The starting design is a 66-residue minibinder against a STAS domain-containing protein from Streptomyces.

Target sequence: MHEYDGSPSTPPLGVLSCSRRGNAWVITLGGDLGPDAVAGVSQRLDDVLEGESRAIVMDTKSVTSADPAMLALLTRLQGEASLYVAAPSPPVRELLDTAGPGASVRTVTSLGEALDAIGAGSA

Starting binder: RRRERERAARILSSIIRSTIRFLRENVEKIIREEPKAAERIITTNLKLIYYLYLLYLLMRRRIAAA

The predicted pose of the binder on its target:
Amino acid sequence: MHEYDGSPSTPPLGVLSCSRRGNAWVITLGGDLGPDAVAGVSQRLDDVLEGESRAIVMDTKSVTSADPAMLALLTRLQGEASLYVAAPSPPVRELLDTAGPGASVRTVTSLGEALDAIGAGSA
Amino acid sequence: RRRERERAARILSSIIRSTIRFLRENVEKIIREEPKAAERIITTNLKLIYYLYLLYLLMRRRIAAA
Repeated sequence: MHEYDGSPSTPPLGVLSCSRRGNAWVITLGGDLGPDAVAGVSQRLDDVLEGESRAIVMDTKSVTSADPAMLALLTRLQGEASLYVAAPSPPVRELLDTAGPGASVRTVTSLGEALDAIGAGSA
Repeated sequence: RRRERERAARILSSIIRSTIRFLRENVEKIIREEPKAAERIITTNLKLIYYLYLLYLLMRRRIAAA
């Protein structure tokens, strides 16, 4: 069989793509973000934060199920970087609404809004 | 840098305490006013506390190792 999709490395579970846009990382998540998927995402982000302090946009429109471990990761990121959650899918929105006020995260309706906020956030 | 990691660890600790306080102050109200959702709300916040604490411990080890 040919192996066109045999990438040099397997992306962490739940990560559909990860790319840099200017001074921001855009990370697209999808599928069922159970604790194992969130652990993989967390390790990827540790590498990003270790080398660079930038804004992070988490595009969550394709997330079909989310665990509180994902919210823990998001709240940690807000302590370390400028974080936006873009396009929260219904399960992500429900998780955010269920959590207590200490774990609130900034959300926007689209990736474009997040990128605009990052560009306009300097003062 | 070590200073930024120490600040992030402080913020994690603050969020953990805030989440614990939210549960302690609201659990009776949640059970009374949202009985069908109460288990989900309580479980979500307990799991959140647990995972935040694990992240906090990992960050503390990184600060100590640096």

Nothing here is measured in a lab: the structures are predicted, and each effect is called from how the model rates the interface.

The binder lays two helices against the target. On helix 1, A8, I11 and L12 rest on target E80, G79 and R76, while F22 reaches the target loop at G100 and P101. On helix 2, I41, T44 and N45 gather around target T98, and L48, L52 and L55 surround target A72. Salt bridges join binder R5, R40 and R62 to target E50, E94 and D46, respectively.

## Mutant 1: L52S

The L52S mutant looks like an improvement in predicted binding and becomes the baseline, the design that the next mutant is built on and compared with. On helix 2, leucine presses against target A72, whereas serine only grazes it. Binder R7 and I11 gain contacts with target G79 and T75, so a smaller side chain here may let helix 1 settle more closely.

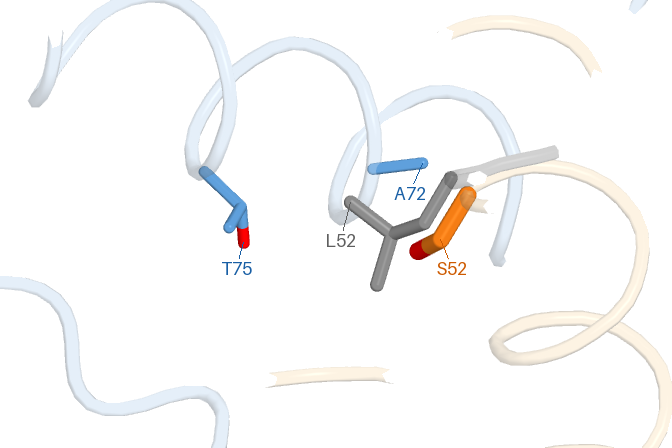
L52S near target A72 and T75, with the old side chain gray, the new one orange and target residues blue. Only one of the repeated predictions is pictured each time, with dashes for its possible hydrogen bonds; the text follows the consensus of the predictions, so the two can differ.

## Mutant 2: M59Y

Engineered into the baseline, M59Y is predicted to loosen binding and is dropped. Methionine on helix 2 lies against target R76, and tyrosine keeps that contact while adding a hydrogen bond. However, the contacts just gained by binder R7 and I11 disappear, suggesting that the rigid ring fits at the expense of helix 1.

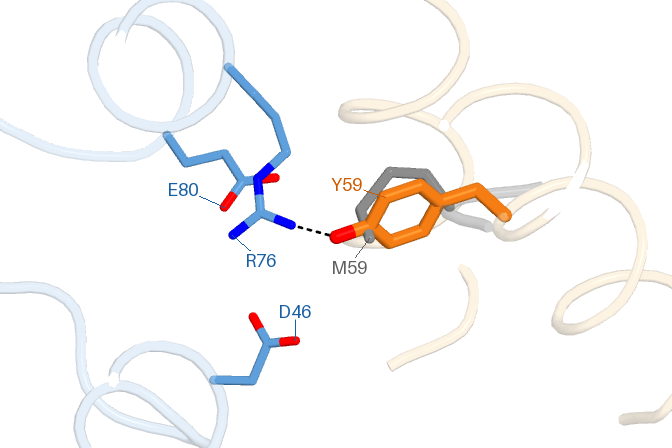
M59Y with target D46, R76 and E80.

## Mutant 3: R5Y

The R5Y mutant is expected to bind the target better and is carried forward. In the baseline, R5 on helix 1 no longer has a stable partner. Tyrosine only brushes target E80, but binder R1 gains a salt bridge to that residue, so the benefit may be indirect.

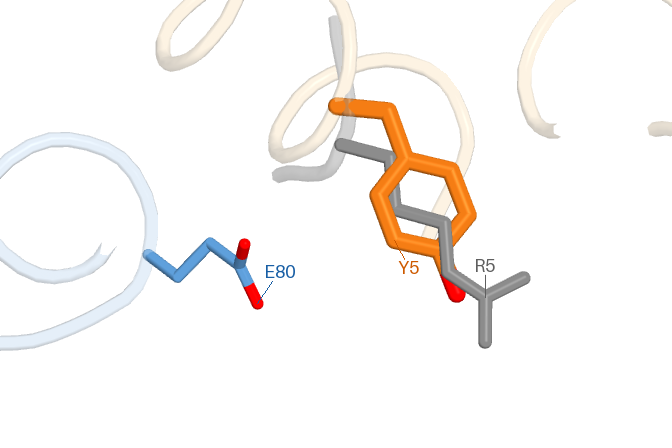
R5Y beside target E80.

## Mutant 4: A8T

In the prediction, A8T looks like a large step backward, and alanine stays. This helix 1 alanine sits against target R76. Threonine also touches and hydrogen-bonds to target E80, but binder R1 and E4 lose E80, and R7 loses target G79. The branched side chain probably crowds a spot where the two helices approach closely.

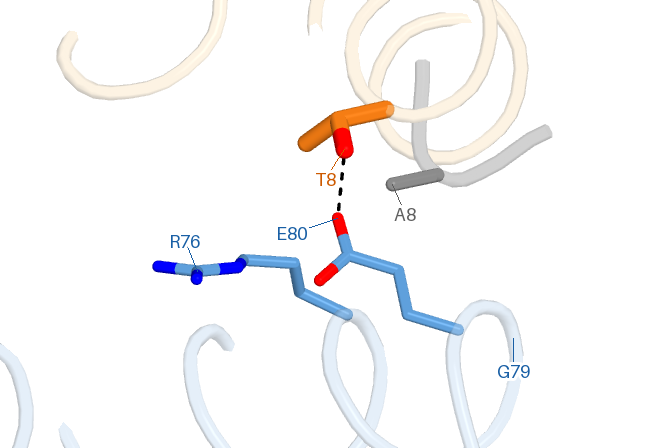
A8T with target R76, G79 and E80.

## Mutant 5: L12V

Built into the baseline, L12V weakens modelled binding and is set aside. Leucine on helix 1 spans target T75 and R76, while the shorter valine reaches only R76. Binder I11 picks up target G79, but R1 and E4 let go of target E80. Leucine's extra reach appears to matter.

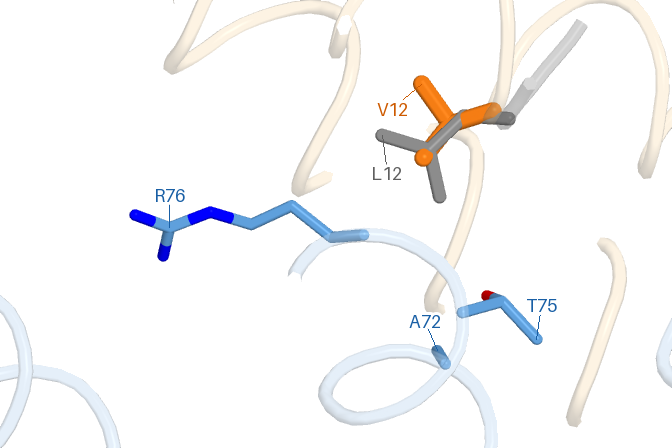
L12V with target A72, T75 and R76.

## Mutant 6: R7Y

The R7Y mutant is predicted to bind worse, so the baseline stands. Both side chains lie against target G79 from helix 1. With tyrosine, binder R1 loses its salt bridge to target E80 and L12 loses target T75, which hints that the ring shifts the helix.

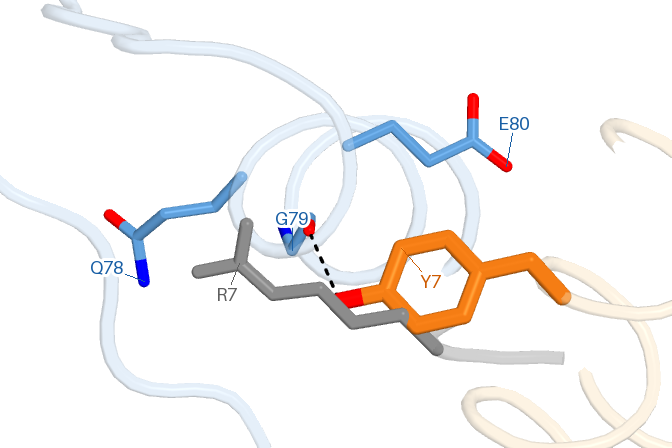
R7Y with target Q78, G79 and E80.

## Mutant 7: R1H

R1H looks like a wash for predicted binding and is not adopted. At the binder's N-terminus, arginine touches target L49, hydrogen-bonds to its backbone and pairs with E80, but also sits near the positive target R76. Histidine merely skims target L49 and G51. Relief from charge repulsion may offset the lost contacts, or this end may contribute little.

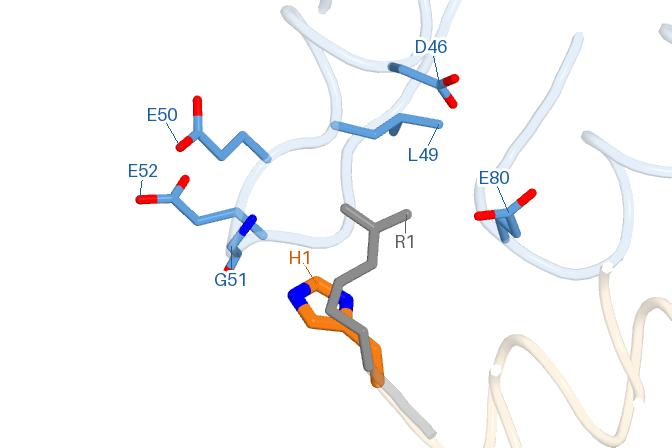
R1H with nearby target residues, including L49, G51 and E80.

## Mutant 8: I11L and I15L

Introduced together, I11L and I15L greatly tighten predicted binding, and both join the baseline. On helix 1, position 11 gives up target T75 and keeps Q78, while position 15 keeps target T75 and G102 and adds A103. Binder R7 and S18 gain hydrogen bonds to the target backbone at G79 and G102, and L55 reaches target L73, although R1 loses its salt bridge.

Leucine branches farther from the backbone than isoleucine and suits a helix better, which may improve the seating. Neither change is tested alone, so the credit belongs to the pair.

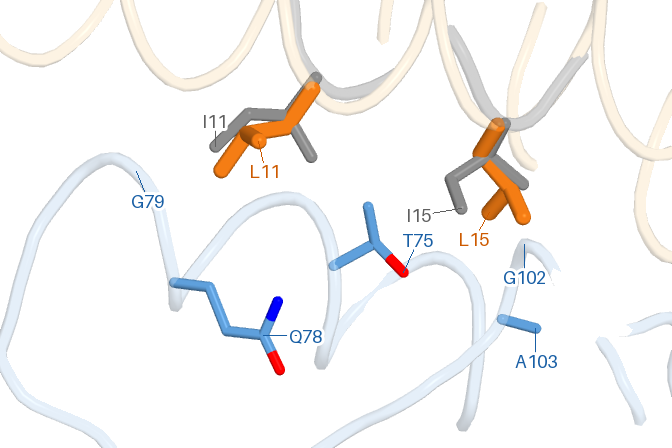
I11L and I15L with target T75, Q78, G79, G102 and A103.

## Mutant 9: R7E

The R7E mutant is expected to bind about as well as the baseline, which keeps arginine. Glutamate still rests on target G79 but lacks the hydrogen bond to its backbone. Neither that bond nor the positive charge seems essential here.

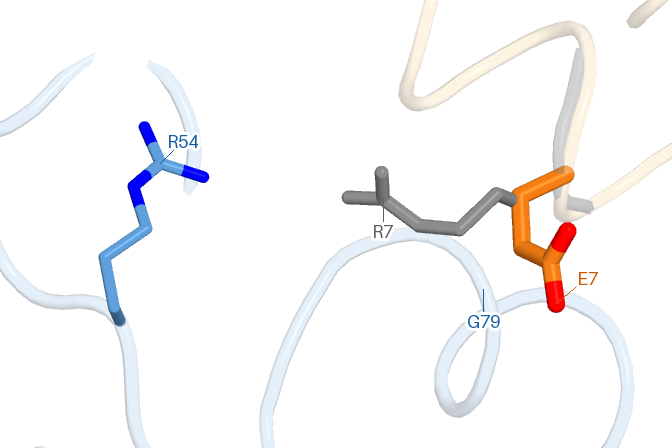
R7E with target R54 and G79.

## Mutant 10: R40K and N45D

R40K with N45D looks like a major setback in the model, and neither is kept. On the baseline's helix 2, R40 pairs with target E94, while N45 touches target A99 and hydrogen-bonds to the backbone of T98 and G100. The mutant cannot be placed reliably, so its contacts are unknown. Aspartate lacks asparagine's hydrogen-bond donor and lysine has less reach than arginine, and either could contribute.

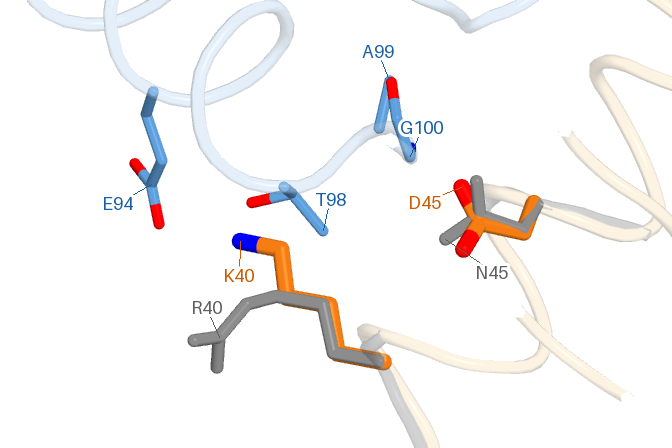
R40K and N45D laid onto the earlier design's pose, with target E94, T98, A99 and G100.

## Mutant 11: K29P and N45K

Engineered into the baseline, K29P and N45K loosen computed binding and are dropped. K45 retains the bond to target T98 but loses A99 and G100. Binder L15, S18 and F22 also lose contacts along that target loop, though A8 gains target G79 and K47 pairs with target D67. Position 29 has no lasting target contact before or after, but proline can distort helix 1, so the blame cannot be assigned to either change alone.

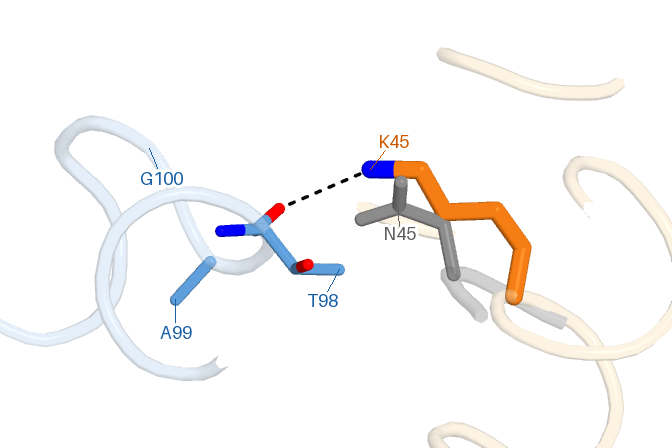
N45K with target T98, A99 and G100.

## Mutant 12: K29P and L55E

The mutant carrying K29P and L55E is predicted to bind far worse and is discarded. L55 on helix 2 nestles among target A72, L73 and R76. Glutamate keeps L73 and forms a salt bridge with R76, but loses A72. Despite some gains elsewhere, binder E4 and Y5 come off target E80, and A8 comes off R76. Placing a charge on this largely nonpolar patch is probably costly, though the proline, still without a target contact, may share responsibility.

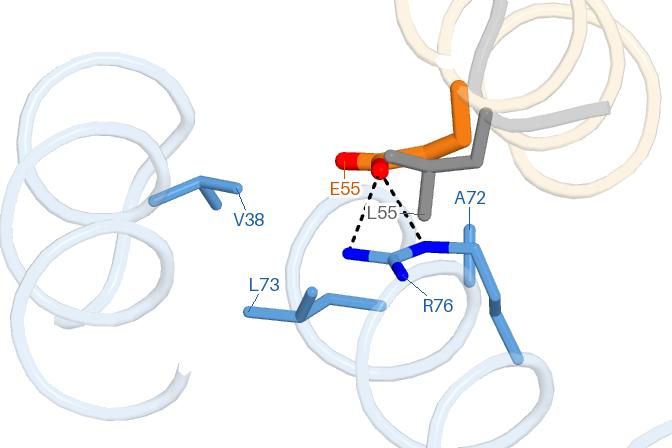
L55E with target V38, A72, L73 and R76.

## Mutant 13: S52I

S52I looks like a large loss in predicted binding, so serine stays. Isoleucine restores close contact with target A72, which serine hardly reaches, but binder L55 loses target L73. Since both leucine and isoleucine fare worse than serine, bulk here probably props the surfaces apart.

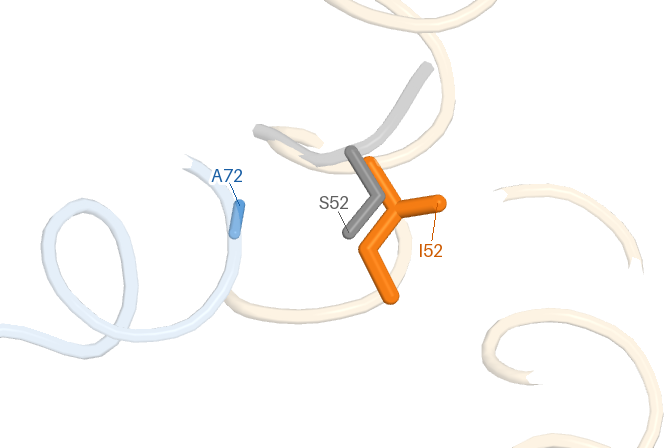
S52I beside target A72.

## Mutant 14: Y5W and L55M

Added to the baseline, Y5W and L55M roughly preserve modelled binding and are not carried forward. Tryptophan keeps tyrosine's contact with target E80 and adds a hydrogen bond, while binder R1 regains target L49 and E80. Methionine holds target L73 and R76, but both it and binder L48 lose A72. The two changes may each be neutral, or they may cancel.

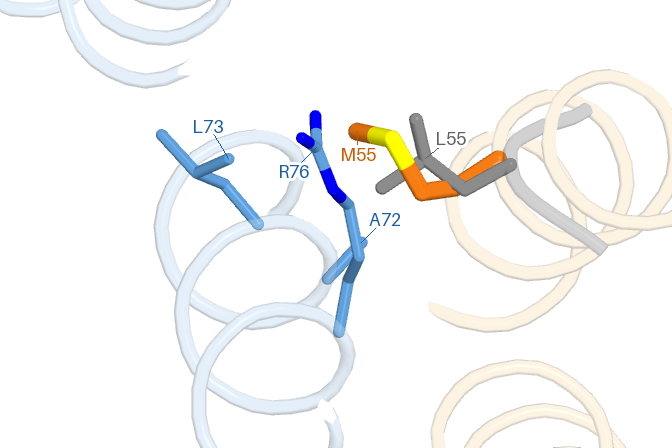
L55M with target A72, L73 and R76.

## Mutant 15: A8M and L11R

With A8M and L11R, the design is expected to bind much worse, and the baseline stands. Methionine adds target E80 to alanine's contact with R76. Arginine trades leucine's contact with target Q78 for a salt bridge to E80 and a bond to the R76 backbone. Binder R7 moves from target G79 to E80, Y5 loses E80, and E4 sits unfavorably near its negative charge. Crowding at position 8 would agree with A8T, but the effect of L11R cannot be separated.

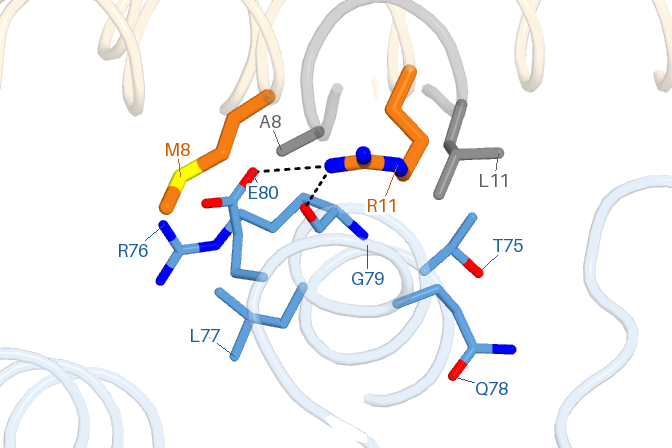
A8M and L11R with target residues T75 through E80.

## Mutant 16: F22V

F22V looks like a step backward in the prediction and is not kept. Phenylalanine on helix 1 covers target G100 and P101, whereas valine finds no stable contact. Binder A8 gains target G79, but L15 and S18 lose their hold on the target's G102 and A103 stretch. The ring probably helps steady the binder along this whole loop.

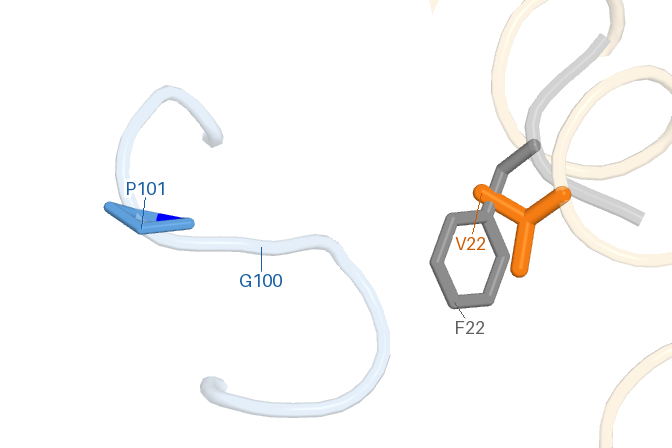
F22V with target G100 and P101.

## The best design and what the target wants

Mutant 8 ranks highest. It carries R5Y, I11L, I15L and L52S, has a confidently modelled interface, and is predicted to bind far better than the start.

Final binder: RRREYERAARLLSSLIRSTIRFLRENVEKIIREEPKAAERIITTNLKLIYYSYLLYLLMRRRIAAA

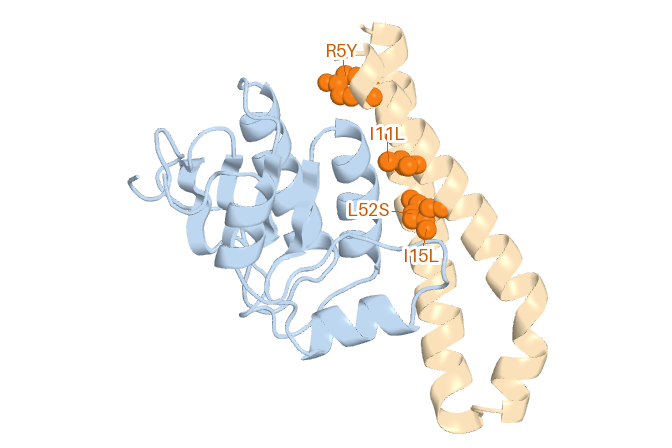
The final complex, with the target pale blue, the binder pale orange and side chains that differ from the start as orange spheres.

On binder helix 1, the predictions favor leucines at 11, 12 and 15, facing target T75, R76, Q78 and the loop at G102 and A103. They also favor a small alanine at 8 and phenylalanine at 22, over target G100 and P101. Tyrosine is preferred to arginine at 5, while position 1 tolerates histidine and position 7 tolerates glutamate but not tyrosine.

On helix 2, they favor a small residue such as serine at 52, opposite target A72. Paired changes suggest, less firmly, keeping a nonpolar side chain at 55, asparagine at 45 to bond with the target backbone, and arginine at 40 beside target E94. Binder I41, T44, K47, L48, Y51 and R62 also line the interface but are untested.

The predictions argue against added bulk at 8 and 52, shorter side chains at 12 and 22, and tyrosine at 59. Proline at 29 appears only in losing pairs and is best avoided. Overall, they favor side chains that let both helices sit closely over those that add a hydrogen bond or salt bridge at the cost of neighboring contacts.